The target is the MmcQ-like protein from Tannerella serpentiformis.

Target sequence: MNIEEVRDYCLKLKNAEESFPFGEDTLVFKVEGKMFLAMSLNDEDPHVAVKCDPDEALLLRDRYKAVVPAHHFNKKHWNDIYLNRDMNDHDIRRWILHSYESVILQLPAAIRRKYEYV

Starting binder sequence: MSARERRRERWKPQMRELLAEFDDLIADGAEPLLLMSMDRLARRLEEEGGGDERAREYARQIRAFVARHRASQ

Folding the sequences together gives this model.
């Protein structure tokens, strides 16, 4: 999986918006103003930072060489997932979706209702 | 517009973006990346500002802001 395929997948998620709050070399995806993915566009070893349930994050780090504590985010709630190691594209998309859904679950109920019929 | 003015114009939008989103990015868990990005921006202002006093002042303000944030943690 490459960074353009990640971008294309994230853009298909309801109300996902790309932004560059850290500069043009770091792509960030938000839903309802909250980050669920960040990636460097210039890294020779492509990886994405994604939010993850803390218990699942530890299990994934143990199971996959592709999954490490995020280098530049809160390490309890964020993993880095390397795109070209031992996690396949289907599972990478699954954990991106998990990040997106985790952010939605923390939204106020009035806003969260927009997403309950997906 | 002078070359100096064009250099100043390049870093202003990024600075505004970081400051406007600072509290939200901290709450999202992006504090290490945010602080690193602000330090990098301050360094660029010092190196690429061409001796421009406004660029040096912005760099000083960014560094002071980062230092105050770190001291309050």
């Amino acid at each position: 999986m490459n960074i353009e395929e990640v971008r294309d997948y994230c853009l298909k998620l309801k109300n996902a918006e790309e932004s560059f709050p850290f500069g043009e070399d770091t792509l960030v995806f938000k839903v309802e103003g909250k980050m669920f993915l960040a990636m460097s566009l210039n890294d020779e070893d492509p990886h994405v930072a994604v939010k993850c349930d803390p218990d699942e994050a530890l299990l994934l780090r143990d199971r996959y060489k592709a999954v490490v504590p995020a280098h530049h985010f809160n390490k309890k709630h964020w993993n880095d997932i390397y795109l070209n190691r031992d996690m396949n594209d289907h599972d990478i998309r699954r954990w991106i979706l998990h990040s997106y859904e985790s952010v939605i679950l923390q939204l106020p109920a009035a806003i969260r209702r927009k997403y309950e019929y997906v | 517009m002078s070359a100096r003015e064009r250099r100043r114009e390049r870093w202003k939008p990024q600075m505004r973006e970081l400051l406007a989103e600072f509290d939200d990015l901290i709450a999202d868990g992006a504090e290490p990346l945010l602080l690193m990005s602000m330090d990098r921006l301050a360094r660029r202002l010092e190196e690429e500002g061409g001796g421009d006093e406004r660029a040096r002042e912005y760099a000083r303000q960014i560094r002071a802001f980062v230092a105050r944030h770190r001291a309050s943690q």

All structures and changes in binding described here are computed predictions, not laboratory measurements.

G29A+A30I probably impairs binding relative to the starting design. The replacements add a methyl group to a loop glycine of the binder and put a larger, branched side chain at the start of its helix 2. Neither the starting design nor this variant is placed reliably on the target, so there are no contacts to explain the result, and the two effects cannot be separated. The starting design remains the current lead.

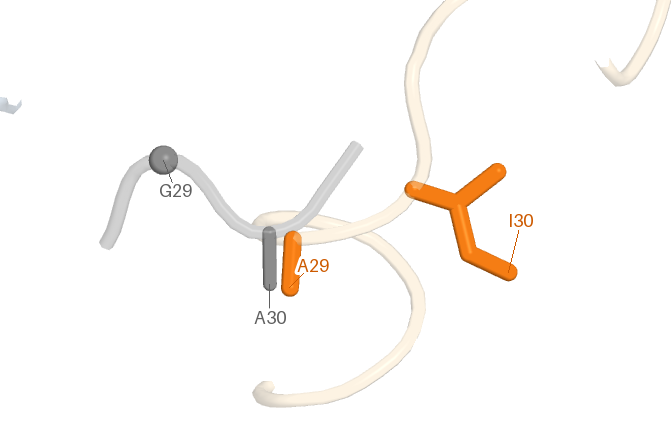
G29A+A30I, with the old binder laid onto the new pose, old side chains in gray and new ones in orange; target residues, blue in close-ups, are too distant to be drawn here. Throughout, dashed lines are the polar contacts of just the one model drawn; only those that persist from model to model count as bonds in the text.

For L33K, the prediction is weaker binding than that of the current lead. A hydrophobic leucine in binder helix 2 becomes a flexible, positively charged lysine. The binder's position is uncertain both before and after, so the idea that this site needs a nonpolar side chain is only an inference from the chemistry. L33 stays.

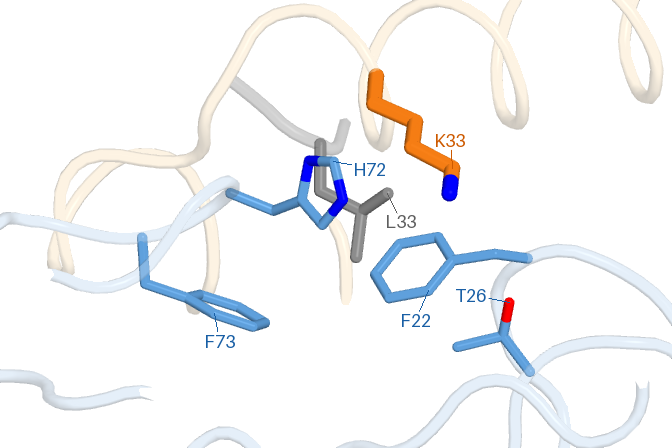
Binder replacement L33K, with target residues F22, T26, H72 and F73.

L25F+A30L leaves the binder's predicted hold on the target looser than that of the current lead. Helix 1 gains an aromatic ring, and the small alanine at the start of helix 2 grows into a leucine. Despite the added hydrophobic surface, the binder still has no dependable placement. This variant alone cannot show which replacement is responsible, and the pair is set aside.

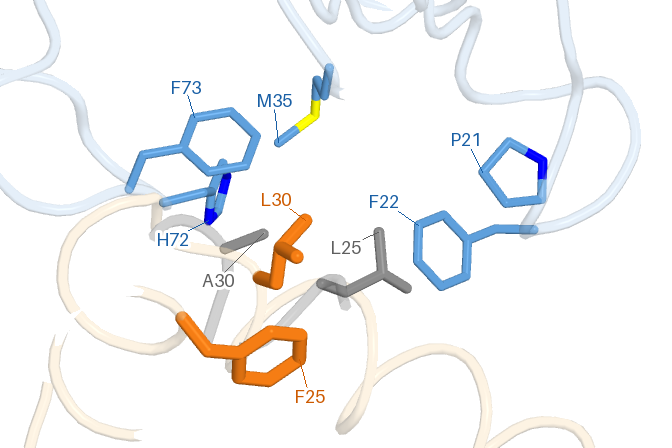
Binder replacements L25F+A30L, with target residues P21, F22, M35, H72 and F73.

Following A30I+L33H, the binder's computed affinity decreases relative to the current lead. Both replacements lie in helix 2, where one adds branched bulk and the other exchanges leucine for a more polar imidazole ring. The modelled complex remains too uncertain to trace the loss to any contact, and the starting design is retained.

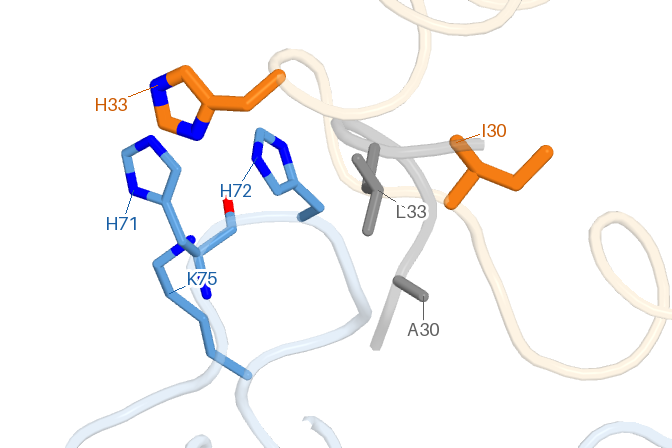
Binder replacements A30I+L33H, with the old binder laid onto the new pose and target residues H71, H72 and K75 drawn.

Binding by the L25F variant is predicted to far surpass that of the current lead. With leucine at this helix 1 position the binder has no settled place on the target. With phenylalanine it docks in a defined way, and the new ring lies against target P21, F22, K30 and M35. Proline, phenylalanine, methionine and the hydrocarbon stem of lysine all offer nonpolar surface, which a broad, flat ring plausibly covers better than leucine does.

L25F is carried forward as the current lead. Since L25F+A30L fares worse than the starting design, the comparison also identifies A30L as the harmful half of that pair, costly enough to erase a large gain.

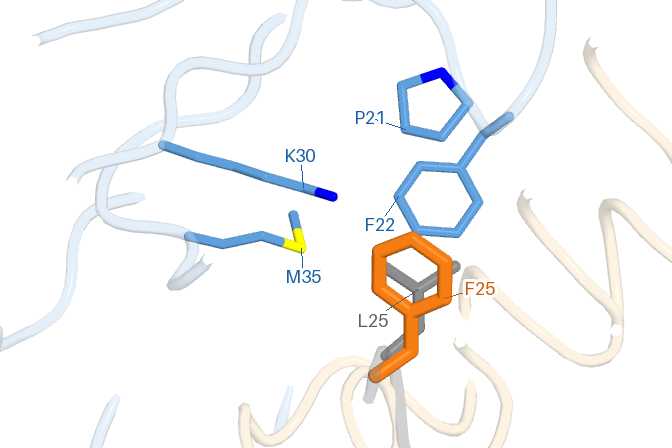
Binder replacement L25F, with target residues P21, F22, K30 and M35.

P32G seems to hurt modelled binding severely. In the current lead, P32 sits early in binder helix 2 and rests against H72 and F73 of a target loop. Glycine removes that ring, and the binder no longer docks reliably. Proline both supplies a compact surface for aromatic neighbours and restrains the backbone, so lost packing and added flexibility may each contribute. P32 is kept.

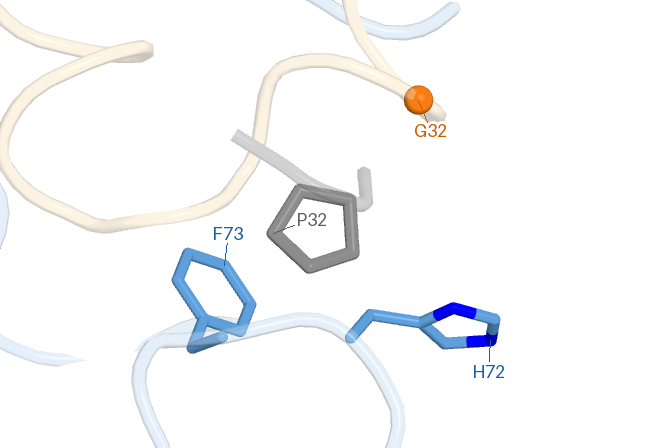
Binder replacement P32G, with target residues H72 and F73.

R40A probably impairs binding by a wide margin. R40, in binder helix 2, only grazes target F22, yet shortening it to alanine leaves the whole complex uncertain. So light a contact does not explain so large an effect. The current lead keeps its arginine.

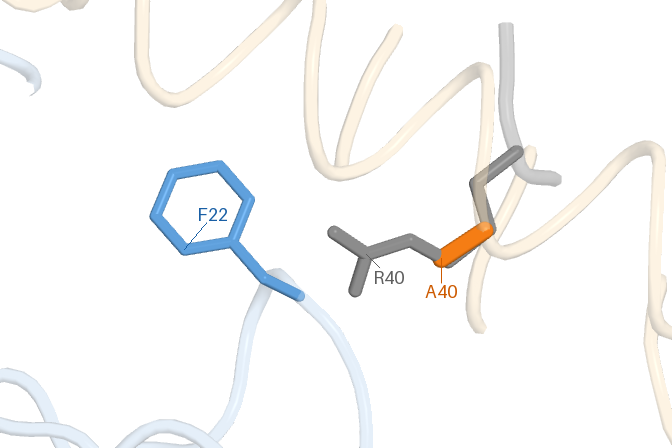
Binder replacement R40A, with target residue F22.

For L33M, the prediction is improved binding relative to the current lead. The binder's leucine lies against target F22, H72 and F73, and its backbone forms a hydrogen bond with the backbone of H72. Methionine keeps all of these interactions. Elsewhere, binder Q14 loses a hydrogen bond to the backbone of target F22, and binder D28 loses its packing against target M35.

With no new partner, the contacts do not account for the gain. One possibility is that the unbranched, flexible methionine fits more comfortably among the aromatic rings while staying nonpolar, unlike the lysine tried earlier. L33M joins L25F in the current lead.

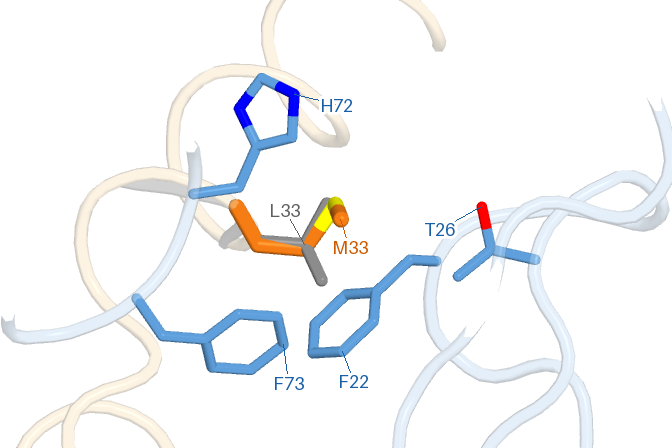
Binder replacement L33M, with target residues F22, T26, H72 and F73.

D28F leaves the binder's expected grip much looser than that of the current lead. D28, at the end of binder helix 1, forms a salt bridge with target K34 and a hydrogen bond to the backbone of target M35, while its own backbone bonds to target W78. Phenylalanine is bulkier and has neither a charge nor side-chain oxygens to accept a hydrogen bond. The variant has no trustworthy docking position, which suggests that the aspartate serves as a polar anchor. It is not adopted.

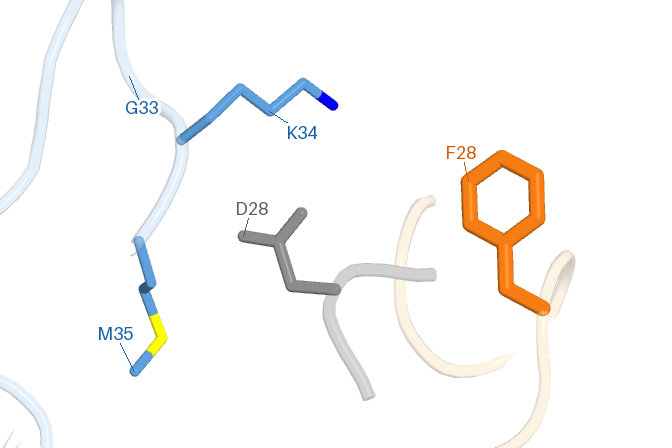
The binder's D28F variant laid onto the earlier design's pose, with target residues G33, K34 and M35.

Following D28I, predicted affinity falls steeply against the current lead. Isoleucine is smaller than phenylalanine but equally unable to pair with target K34 or to bond through its side chain to the backbone of target M35, and the binder again loses its defined placement. That an aromatic and an aliphatic residue both do badly points to the missing carboxylate as the likely common cause. D28 stays.

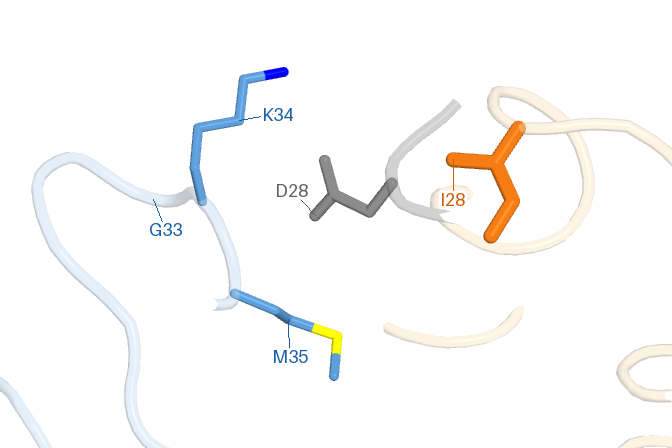
The binder's D28I variant laid onto the earlier design's pose, with target residues G33, K34 and M35.

Binding by the F25W variant is computed to trail far behind that of the current lead. The binder still docks, and tryptophan still meets target P21 and F22, but it gives up the contacts that phenylalanine makes with target K30 and M35. Along helix 1, binder Q14 also loses a hydrogen bond to the backbone of target P21, and binder E17 no longer lies against that proline. The indole may be too large to settle into the same space, disturbing how the helix sits. F25 is retained.

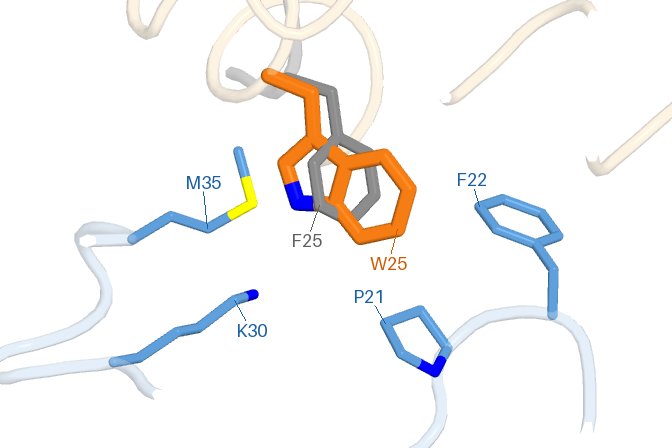
Binder replacement F25W, with target residues P21, F22, K30 and M35.

P32G, now made in the current lead that carries M33, again appears to hurt predicted binding, though less severely than before. This time the binder stays docked, so the local change can be seen. Where proline presses against target H72 and F73, glycine only brushes H72, and the hydrogen bond from binder Q14 to the backbone of target P21 also disappears. A loss in both backgrounds supports a packing role for the proline ring, which is kept.

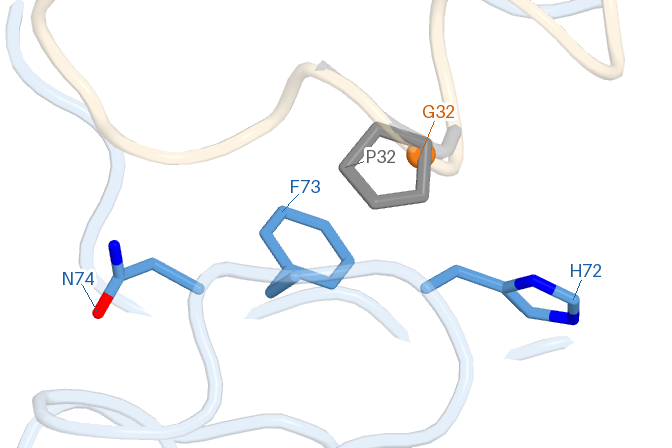
Binder replacement P32G, with target residues H72, F73 and N74.

E17D+A30L probably weakens binding greatly. In the current lead, E17 of binder helix 1 touches target P21 and forms a salt bridge with target K30, while binder A30 tucks against target F73. Aspartate keeps the charge with a shorter reach, and leucine needs much more room than alanine. Together they leave the binder without a reliable position. The earlier harm from A30L makes crowding at that site a reasonable suspect, but a contribution from E17D cannot be excluded. Neither is carried forward.

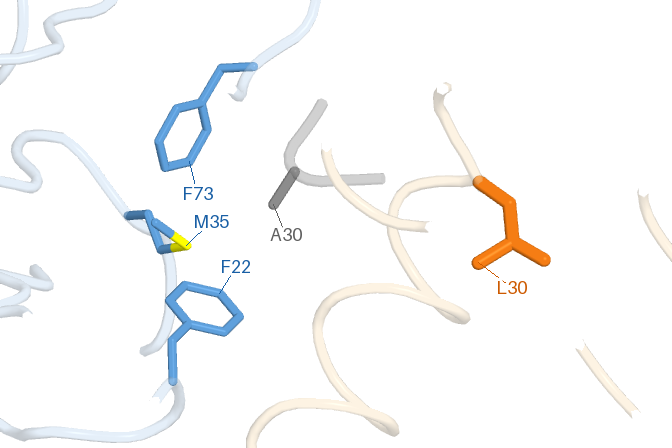
Binder replacement A30L, with the variant laid onto the earlier design's pose and target residues F22, M35 and F73 drawn.

For L34I, the prediction is much weaker binding than that of the current lead. L34, in binder helix 2, lies against target F22, and with isoleucine the docking becomes uncertain. The two side chains have the same atoms, but isoleucine branches closer to the backbone and is somewhat less favorable in a helix. Shape therefore seems to matter here beyond hydrophobicity alone. L34 stays.

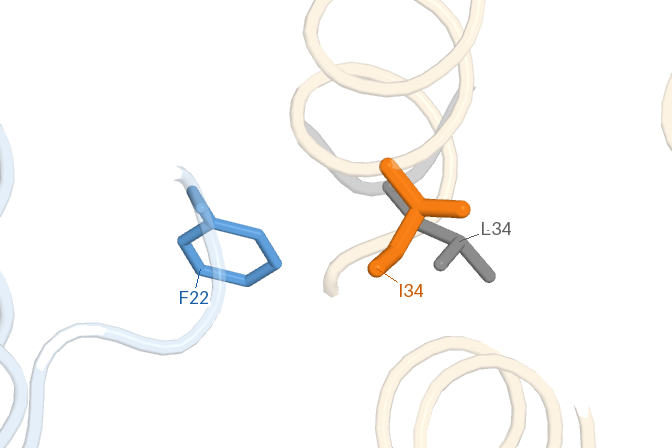
Binder replacement L34I, with target residue F22.

E17V+F65T leaves the binder's modelled hold tighter than that of the current lead. Valine at binder position 17 keeps the contact with target P21 but gives up the salt bridge to target K30. Position 65, in binder helix 3, makes no consistent contact with the target as either phenylalanine or threonine. Elsewhere, binder D28 gains packing against target K34 and M35, and binder Q14 loses its hydrogen bond to the backbone of target P21.

A small nonpolar side chain may suit the proline surface, or the helix 3 replacement may act indirectly through the binder's fold. Neither is tested alone, so the gain belongs to the pair, although the salt bridge from E17 is evidently dispensable in this setting. Both replacements enter the current lead.

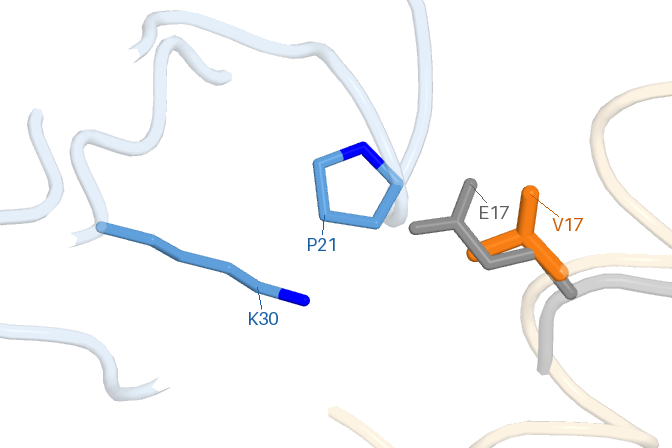
Binder replacement E17V, with target residues P21 and K30.

Following L18F+A30I, expected affinity drops sharply relative to the current lead. L18 of binder helix 1 rests on target F22, and binder A30 on target F73. With both side chains enlarged, no dependable complex emerges, perhaps because these sites are already filled. The blame cannot be divided, but every variant that enlarges A30 has fared worse than its parent. Both original residues are kept.

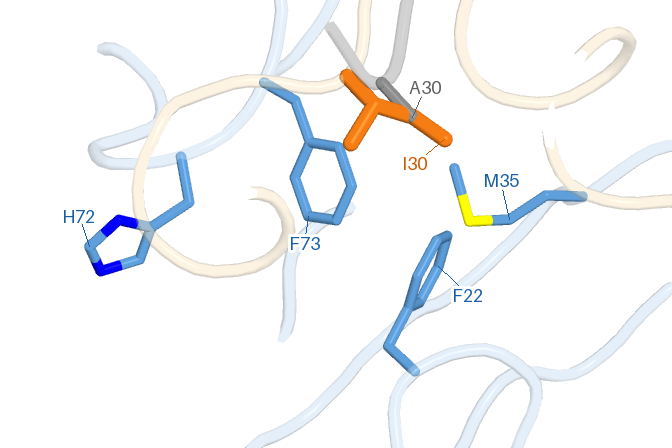
Binder replacement A30I, with target residues F22, M35, H72 and F73.

Binding by the G29S variant is predicted to fall far short of the current lead. G29 lies in the loop joining binder helices 1 and 2, where its backbone forms a hydrogen bond with the backbone of target N74. With serine, the binder's placement becomes unreliable. Glycine can adopt backbone angles and fit into spaces that other residues cannot, so even a small side chain may distort the turn. That reading is also consistent with G29A+A30I, and G29 stays.

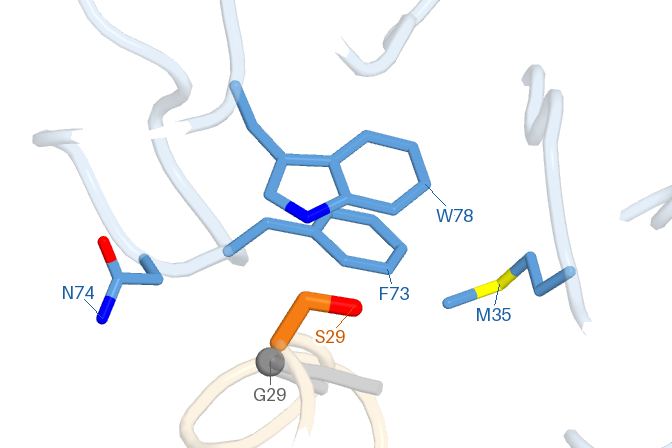
Binder replacement G29S, with target residues M35, F73, N74 and W78.

P13A seems not to matter for computed binding. Neither proline nor alanine at this position in binder helix 1 keeps up a contact with the target. Nearby, binder Q14 regains its hydrogen bond to the backbone of target P21, while binder V17 loses its packing against the same residue. Alanine generally suits a helix better than proline, but no net benefit appears here, and the current lead keeps P13.

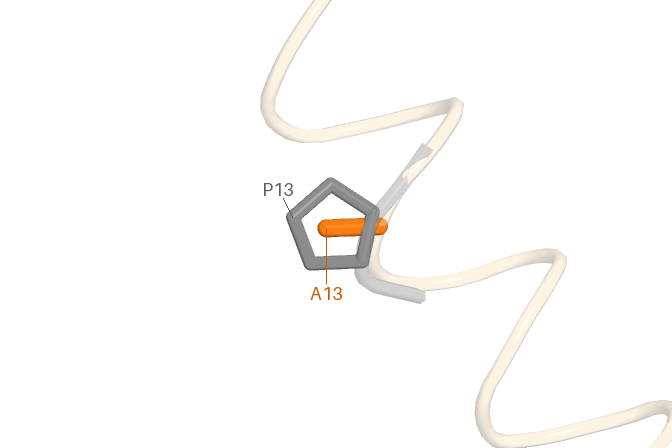
Binder replacement P13A, with no target residue near enough to be drawn.

L34F probably impairs binding severely. The binder remains docked, but the new ring only skims target F22, against which leucine sits well. Binder Q14 picks up packing with target F22 and G23, and binder M33 with target T26, while binder D28 loses its packing against target K34. These shifts suggest that the interface rearranges around a ring that fits poorly, and the new contacts do not compensate. As with L34I, the site appears to prefer the particular shape of leucine, so the replacement is dropped.

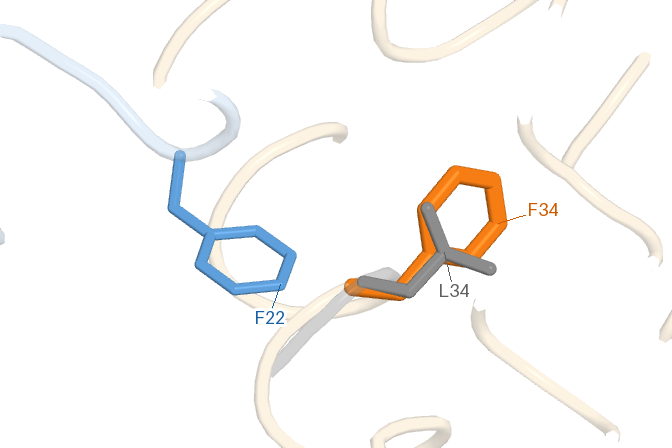
Binder replacement L34F, with target residue F22.

The best design overall carries E17V+L25F+L33M+F65T. It is predicted to bind far better than the starting design, and its interface is modelled with confidence.

Final binder sequence: MSARERRRERWKPQMRVLLAEFDDFIADGAEPMLLMSMDRLARRLEEEGGGDERAREYARQIRATVARHRASQ

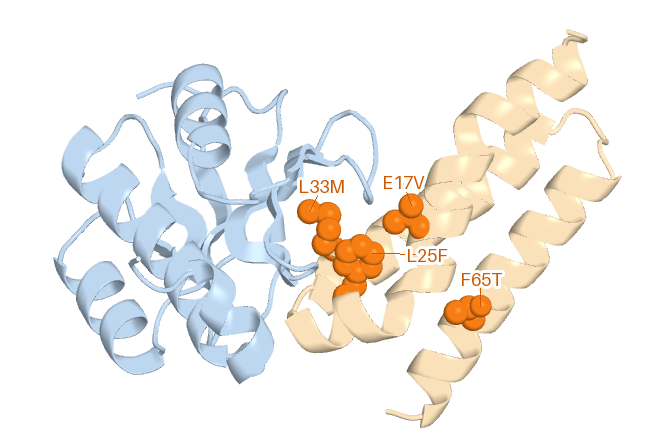
The whole final complex, with the target in pale blue, the binder in pale orange and the side chains that differ from the start as orange spheres.

The predictions favor a binder that fits nonpolar side chains closely against two target loops, one bearing P21 and F22 and the other H72 and F73. On binder helix 1, they favor phenylalanine at position 25, spanning target P21, F22 and M35, where leucine seems too small and tryptophan too large. Binder V17 and L18 line up against target P21 and F22 respectively, although the support for V17 comes only together with T65. On helix 2, the preferred residues are alanine at 30 against target F73, proline at 32 against target H72 and F73, methionine at 33 bridging both loops, and leucine at 34 against target F22.

Polar contacts appear to set the alignment. The models favor aspartate at binder position 28, beside target K34 and hydrogen bonded to target M35 and W78, followed by glycine at 29 for the backbone bond to target N74. In the final complex, binder Q14 also bonds to the backbone of target F22, binder E21 forms a salt bridge with target K30, and binder M36 and S37 lie against target H72 and F22 respectively, but no variant tests these positions.

The predictions argue against enlarging binder G29 or A30, making position 28 hydrophobic, placing lysine at 33, removing the ring of P32, or exchanging L34 for isoleucine or phenylalanine. They also favor keeping binder R40, for reasons its contacts leave unclear. Across the interface, matching the size and shape of each site appears to count for more than adding hydrophobic bulk.